Binder design against bacteriophage HK97-gp10

The target was the bacteriophage HK97-gp10 tail component from Actinomadura madurae.

Target sequence: MPAGIDRPFRTVRVHVQTKHAATDRTGPEVAADALQNWYDNRVRRGARVTPVGVGERGYGVTDKATYVVIVARVEVFDVHAKFRVSNAVVDVSARTHDQPGVEERAQVDGLAKRVAARLNSFG

Starting binder: HEFDFEDLLDLLDDIADEALKEARKKAKKGGWKARVVLPTSIREKKNGDVELDIEVHFASTPEQLKEIIKFFKKRN

Modelled complex:
């Protein structure tokens, strides 16, 4: 058993990717397509995707994954809030060792709202 | 308003502080003796897209932190 891998941990991630214009689409349109493609992929894979009141068509998802370390299986959970503001596609997430609950969902959604608010303040 | 490198650079400064504050509240409330690493990156791709990545890792031990960082490096 690797030292400490079964102990409580938390990761919080904010990932932002801007999109540039294509020949027939603006940056925001490319970003909207990217978000829609992500949504379609997650629904196709059976994820429960729920709306989040963040940015343009924000979505919430909780993913479960099995992480194998040497001889141990470690289940992790990723709580996501994914959304768009203009040409920016944003994914705010947290990874936990335990089954996420209301507090973890609220943390992710709250941080996502702050990111969206900051982005909206630029314009 | 469409966002560019300068906008995301400003966002990095503001959001990193917010993420750290939130993480500290959770660690303090839970009584953790946490190890914290805040790796960040911002880069402009050849196609003009800008990518910003902010991560905050809290771990119970230094060994666990190393494993978490290795894991996140491999997920790409």

All structures and binding outcomes here were computed, and none was measured.

1. The first step made K26M and F58L in the starting binder, and the pair was flagged as a possible affinity gain. In helix 1, lysine had only grazed the target, whereas methionine packed against target R10, V12 and Q107. In strand 3, L58 kept the backbone pairing with target R10 and added packing against it. Either edit may have helped, and both were carried into the baseline, the best design so far.

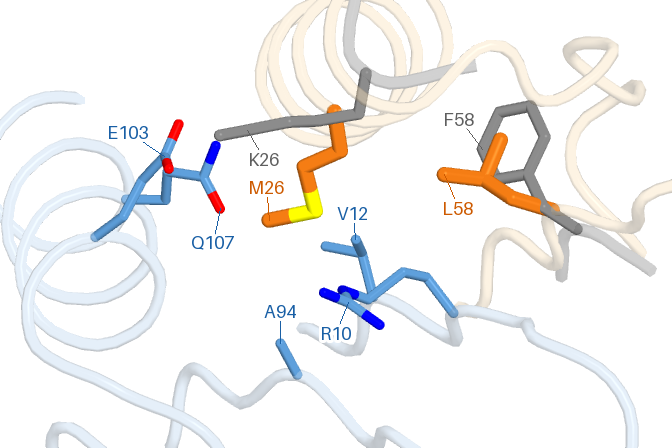
K26M and F58L beside target R10, V12 and Q107, with old side chains gray, new ones orange and target residues blue. The close-ups each come from a single predicted structure, whose polar contacts are dashed; some don't hold up in repeat predictions, and the text doesn't count them.

2. I15Y with E51A was a predicted loss for binding, and the baseline stayed. In helix 1, isoleucine had packed against target V14 and V115; tyrosine left V14 and reached toward R114 and R118. In strand 3, alanine could not keep the glutamate's hydrogen bond to target H15. Either the shifted nonpolar contact or the missing bond could have been responsible.

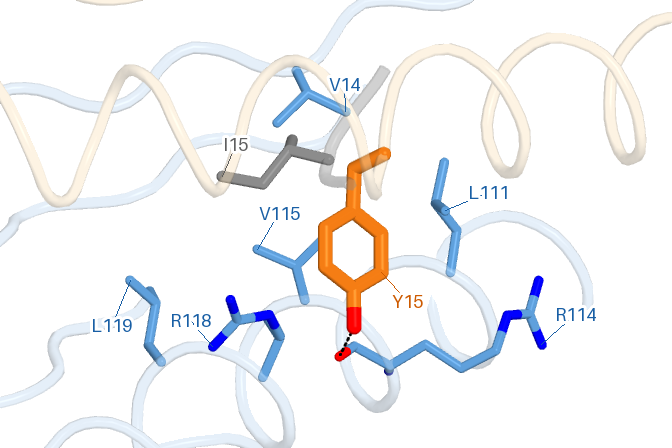
I15Y with target V14, R114, V115 and R118.

3. F3Y, A19Y, E22W and F72M together probably impaired binding, by prediction, and were dropped. Binder Y3 kept the phenylalanine's contacts, and position 72 had hardly any to lose. In helix 1, Y19 reached target V12, V14 and L111, while W22 gave up a salt bridge to target R114. Binder I15 lost target V14, so the large new rings may have disturbed the helix's fit.

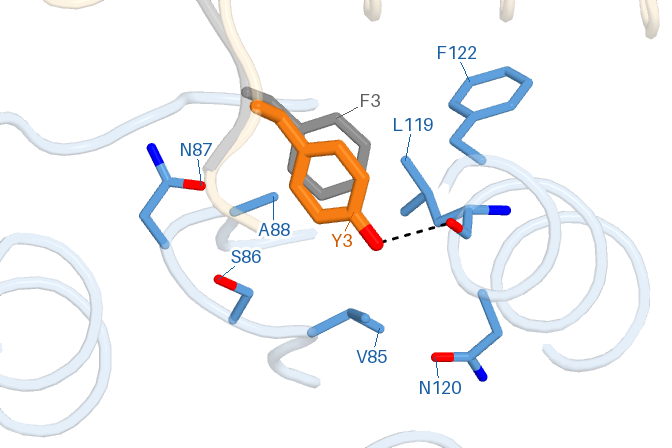
F3Y with target V85, A88, L119 and F122.

4. All told, the variant with L8A and E51P was predicted to bind more weakly, and it was set aside. Alanine in helix 1 was too short to replace the leucine's packing against target V16 and T18. Proline lost the hydrogen bond to target H15 and, lacking a backbone NH, generally suits strands poorly.

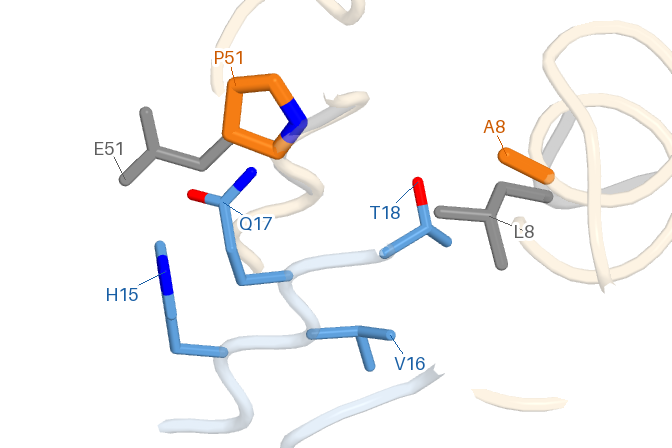
E51P and L8A with target H15, V16, Q17 and T18.

5. For L11M with D49L, the takeaway was that modelled binding held steady, so the baseline stood. Methionine in helix 1 stayed against target F122 and exchanged R118 for L119. Leucine in strand 3 lost the aspartate's salt bridge to target K19 but packed against K19 and H20, suggesting that this charge pair was dispensable.

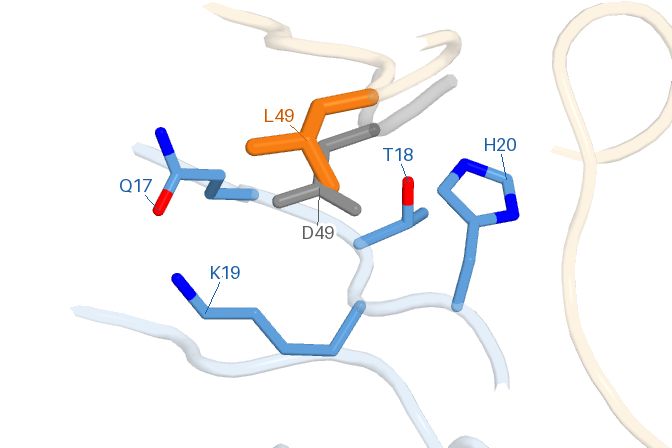
D49L with target T18, K19 and H20.

6. E2R, E51N, L58W and E63L were flagged as likely to leave predicted affinity unchanged, and were not kept. Unlike alanine or proline, binder N51 preserved the hydrogen bond to target H15, and it added another to Q17. Binder W58 retained the backbone pairing while packing against target F9. Binder R2 lost target N87, and L63 picked up target A3.

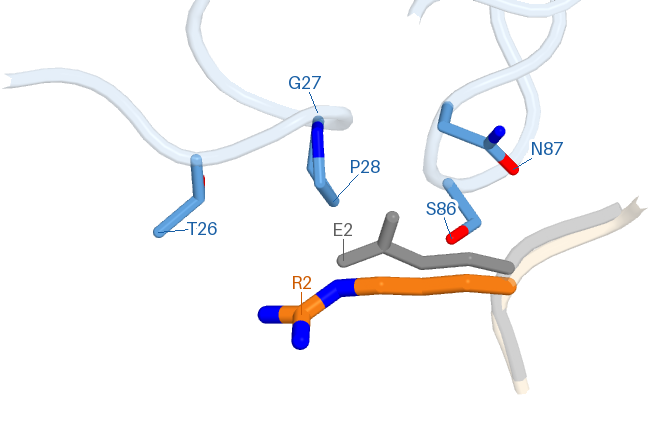
E2R with target P28, S86 and N87.

7. Q64S with E67Y, both in helix 2, was binding-neutral in the prediction, leaving the baseline in place. Serine kept the glutamine's hydrogen bond to the backbone of target G4 but lost R7. Tyrosine, replacing a glutamate that made little contact, packed against target P2, I5 and V69, with no evident net benefit.

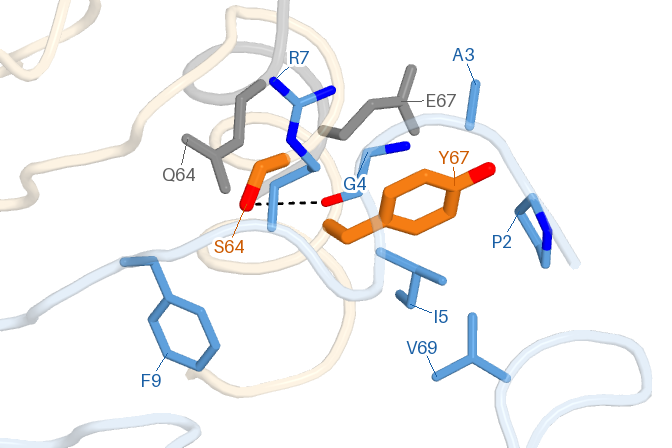
Q64S and E67Y with target P2, G4, I5, R7 and V69.

8. F3R, L8Y, N47Y and S60I were expected to impair binding and were discarded. The phenylalanine in the binder's opening loop had nestled among target V85, S86, A88, L119 and F122; arginine packed only against F122, probably a poor exchange in so nonpolar a patch. Binder Y8 still reached target V16 and T18, but Y47 and I60 lost hydrogen bonds to target H20 and P8, respectively. The whole binder also shifted, obscuring individual effects.

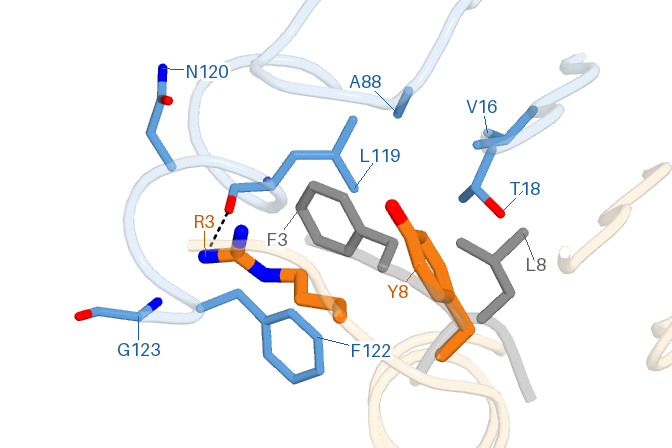
F3R and L8Y with target V16, T18, L119 and F122.

9. Overall, the variant with E2R and L8R bound more weakly in the model, and the baseline remained. Neither arginine held a steady contact, forfeiting target P28 and N87 at position 2, and V16 and T18 at position 8. Since E2R had been tolerated among the edits of step 6, replacing the nonpolar leucine was the likelier cause.

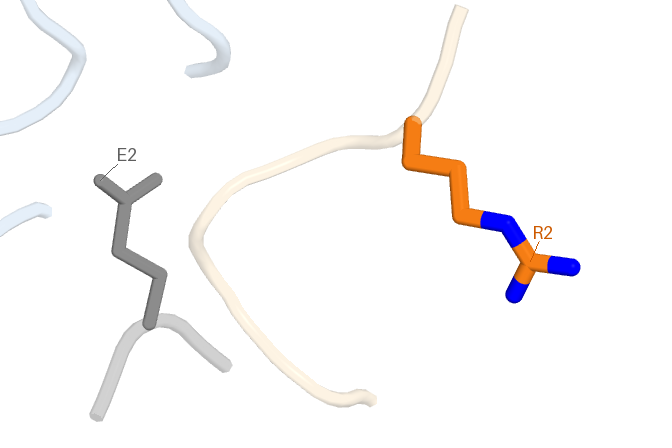
E2R, with the old binder laid onto the new pose and no target residue close enough to be drawn.

10. The takeaway for D7L, V50F, E55D and L58K was that predicted binding deteriorated sharply, and none was kept. Binder L7 and F50 preserved their predecessors' contacts. Farther along strand 3, the shorter D55 moved its salt bridge from target R13 to R10, and K58 paired with the backbone of target F9 instead of R10. This suggested a distorted strand pairing, though no edit was isolated.

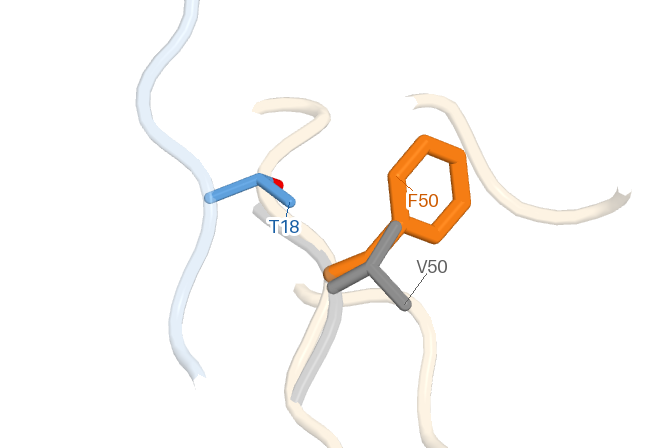
V50F with target T18.

11. Q64E with F71N was flagged as having little predicted effect on affinity, so the baseline held. Glutamate lost the glutamine's hydrogen bonds to the backbone of target G4 and R7. Asparagine gave up the ring's packing against target I5, Y67, V69 and V74. These helix 2 contacts apparently contributed little.

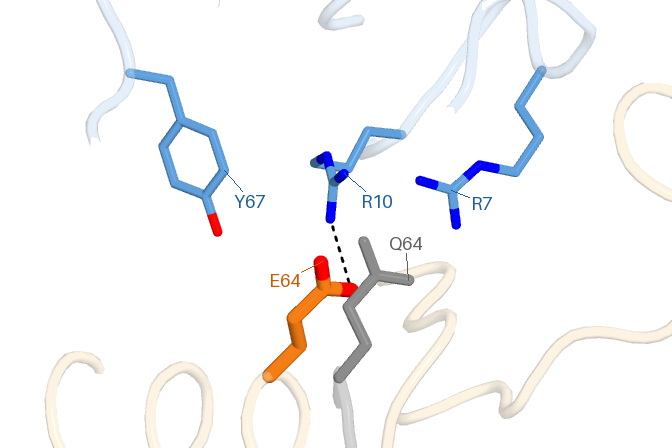
Q64E with target R7, R10 and Y67, the old binder laid onto the new pose.

12. L8K with L11Y was a computed loss for binding and was not adopted. Lysine, like alanine and arginine before it, failed to hold target V16 and T18. Binder Y11 kept target F122 but lost R118, and binder F3 and D7 came away from F122. The start of helix 1 seemed to sit best with leucine at position 8.

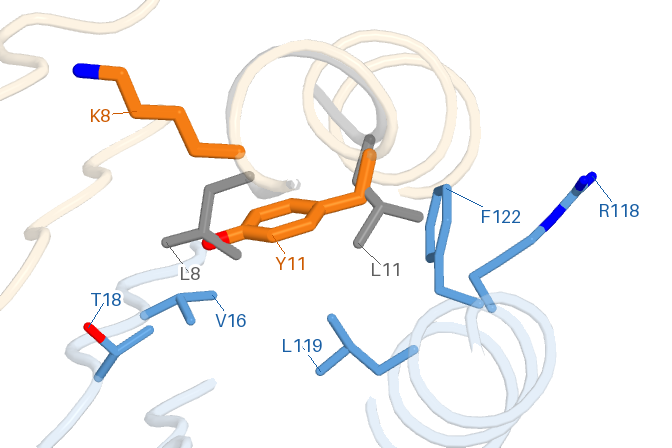
L11Y and L8K with target V16, T18, R118 and F122.

13. A19K, K29G, V50L and Q64M probably impaired binding, by a large predicted margin, and were dropped. Lysine at binder position 19 found no steady partner where alanine had lain near target V12, V14 and L111, a nonpolar surface ill suited to charge. Glycine removed a salt bridge to target E103 and may have loosened helix 1. Binder L50 kept its backbone pairing, while M64 traded hydrogen bonds for packing against target P8 and F9.

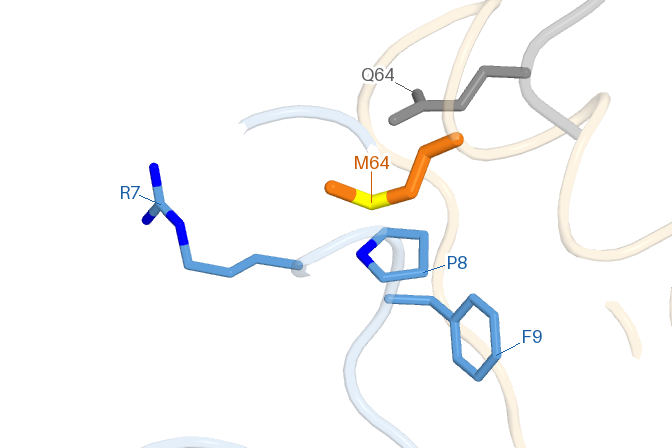
Q64M with target R7, P8 and F9, the old binder laid onto the new pose.

14. All told, the variant with E2R, L58K, S60H and E67V was expected to bind more weakly, and the baseline stayed. Binder K58 kept its backbone pairing but no longer packed against target R10, perhaps repelled by the like charge. Binder H60 lost the serine's hydrogen bond to target P8, R2 lost target N87, and V67 made no steady contact. As with the larger residue at position 60 in step 8, the binder shifted.

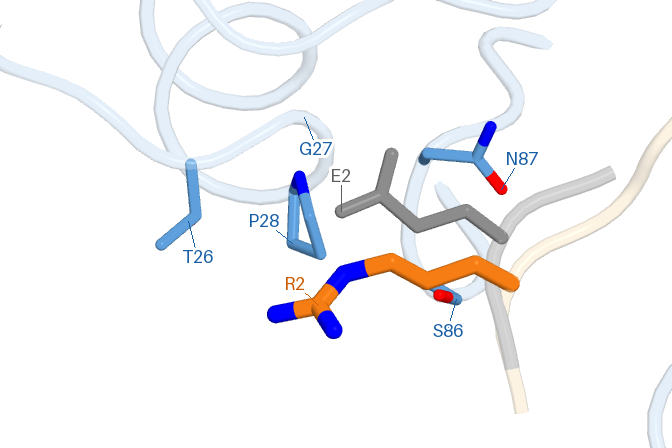
E2R with target P28, S86 and N87.

15. For E18D, E22T, E51D and F71N, the takeaway was that predicted binding improved, and all four entered the baseline. In helix 1, D18 kept the salt bridge to target R118 and T22 kept the packing against target Q107 and L111, although both gave up salt bridges to R114. Binder D51 hydrogen-bonded to target Q17 as well as H15, while N71 shed its packing, as tolerated in step 11. Shorter side chains may have fitted better, but the contacts did not clearly explain the gain.

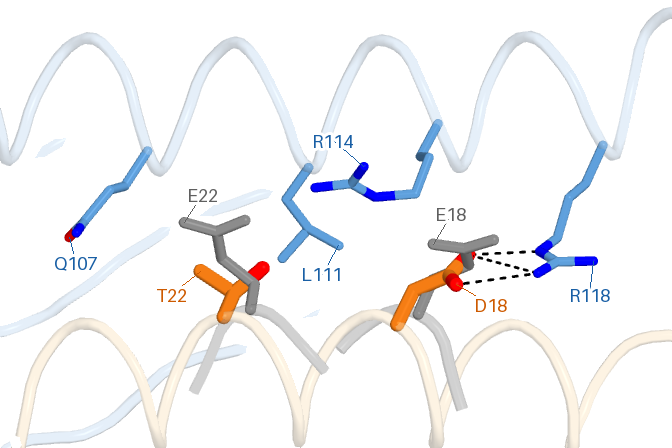
E22T and E18D with target Q107, L111, R114 and R118.

16. I15M, D18E, T22R and L58S were flagged as a possible affinity loss against the new baseline and were not kept. Binder M15 lost target V14, E18 moved its salt bridge from target R118 to R114, and S58 kept only its backbone pairing. Binder R22 hydrogen-bonded to target Q107 but brought a positive charge close to R114, which was plausibly unfavorable.

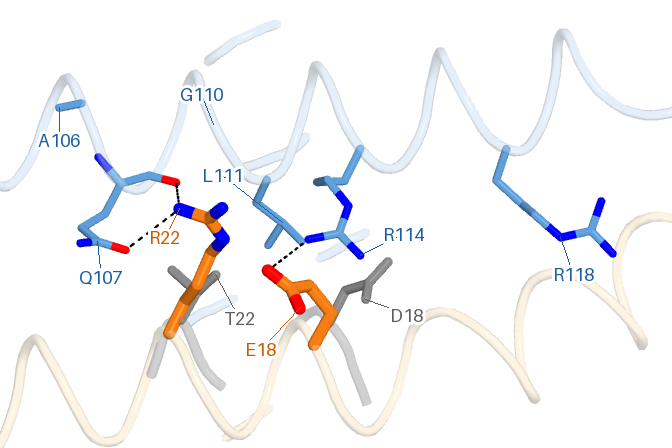
T22R and D18E with target Q107, L111, R114 and R118.

17. The set D14S, I15M, D18E and L58S was binding-neutral in the model, so the baseline stood. In helix 1, serine replaced the aspartate's salt bridge to target R118 with a hydrogen bond. The other edits recurred from step 16 with broadly similar contacts. That pointed to T22R as the earlier liability, unless D14S was compensating here.

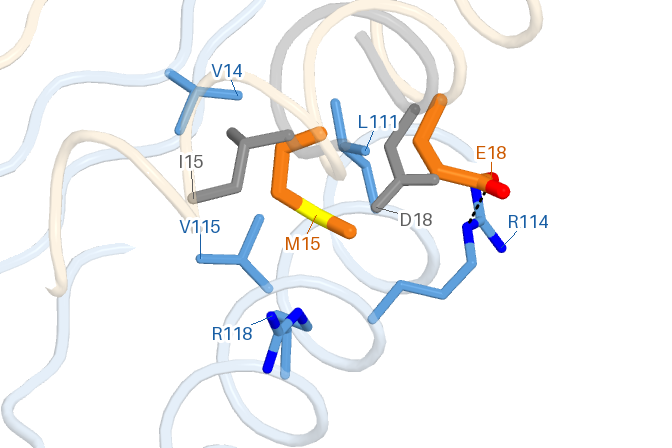
I15M and D18E with target V14, R114, V115 and R118.

18. D14L with Q64E probably made no difference to predicted binding, and neither was retained. Leucine still packed against target R118 without the salt bridge, and glutamate again lost the hydrogen bonds to target G4 and R7. Both polar interactions appeared replaceable.

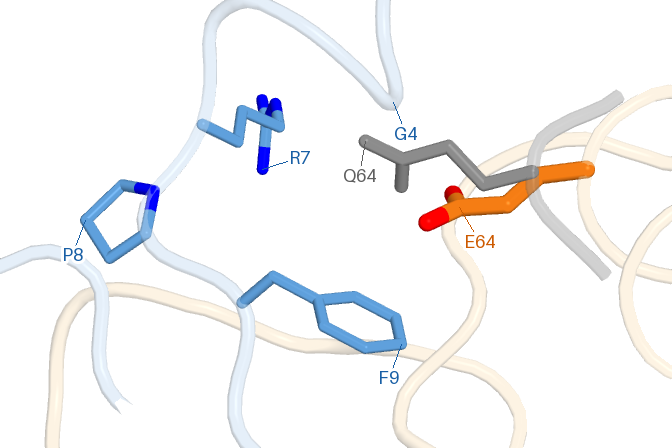
Q64E with target G4, R7, P8 and F9.

The best design was the baseline from step 15, carrying E18D, E22T, K26M, E51D, F58L and F71N. It was predicted to bind far better than the starting binder, with a confidently modelled interface.

Final binder: HEFDFEDLLDLLDDIADDALKTARKMAKKGGWKARVVLPTSIREKKNGDVDLDIEVHLASTPEQLKEIIKNFKKRN

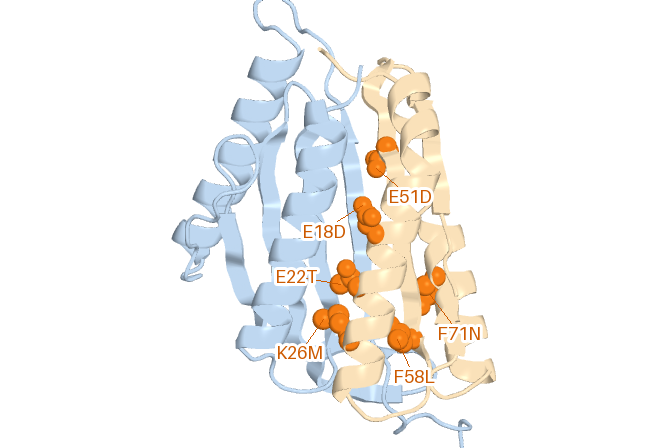
The whole final complex, with the target pale blue, the binder pale orange and side chains that differ from the start as orange spheres.

Although edits always came in groups, the predictions favored a binder strand paired with target R10 through T18. They favored valine at binder position 50, a hydrogen-bonding side chain at 51 for target H15, and acids at 53 and 55 facing target R13. Leucine suited position 58, where tryptophan and serine could also be tolerated.

Beside that strand, they favored nonpolar binder residues: F3 against target V85, A88, L119 and F122, L8 against target V16 and T18, I15 against target V14 and V115, and M26 near target A94 and E104. Compact residues suited binder positions 18, 19 and 22, with D18 facing target R118. Binder positions 14, 49, 64 and 71 appeared permissive.

The predictions disfavored variants that replaced binder F3 or L8, removed hydrogen bonding at 51, enlarged 19, 50 or 60, or placed a positive charge at 22 or 58, near the target's arginines.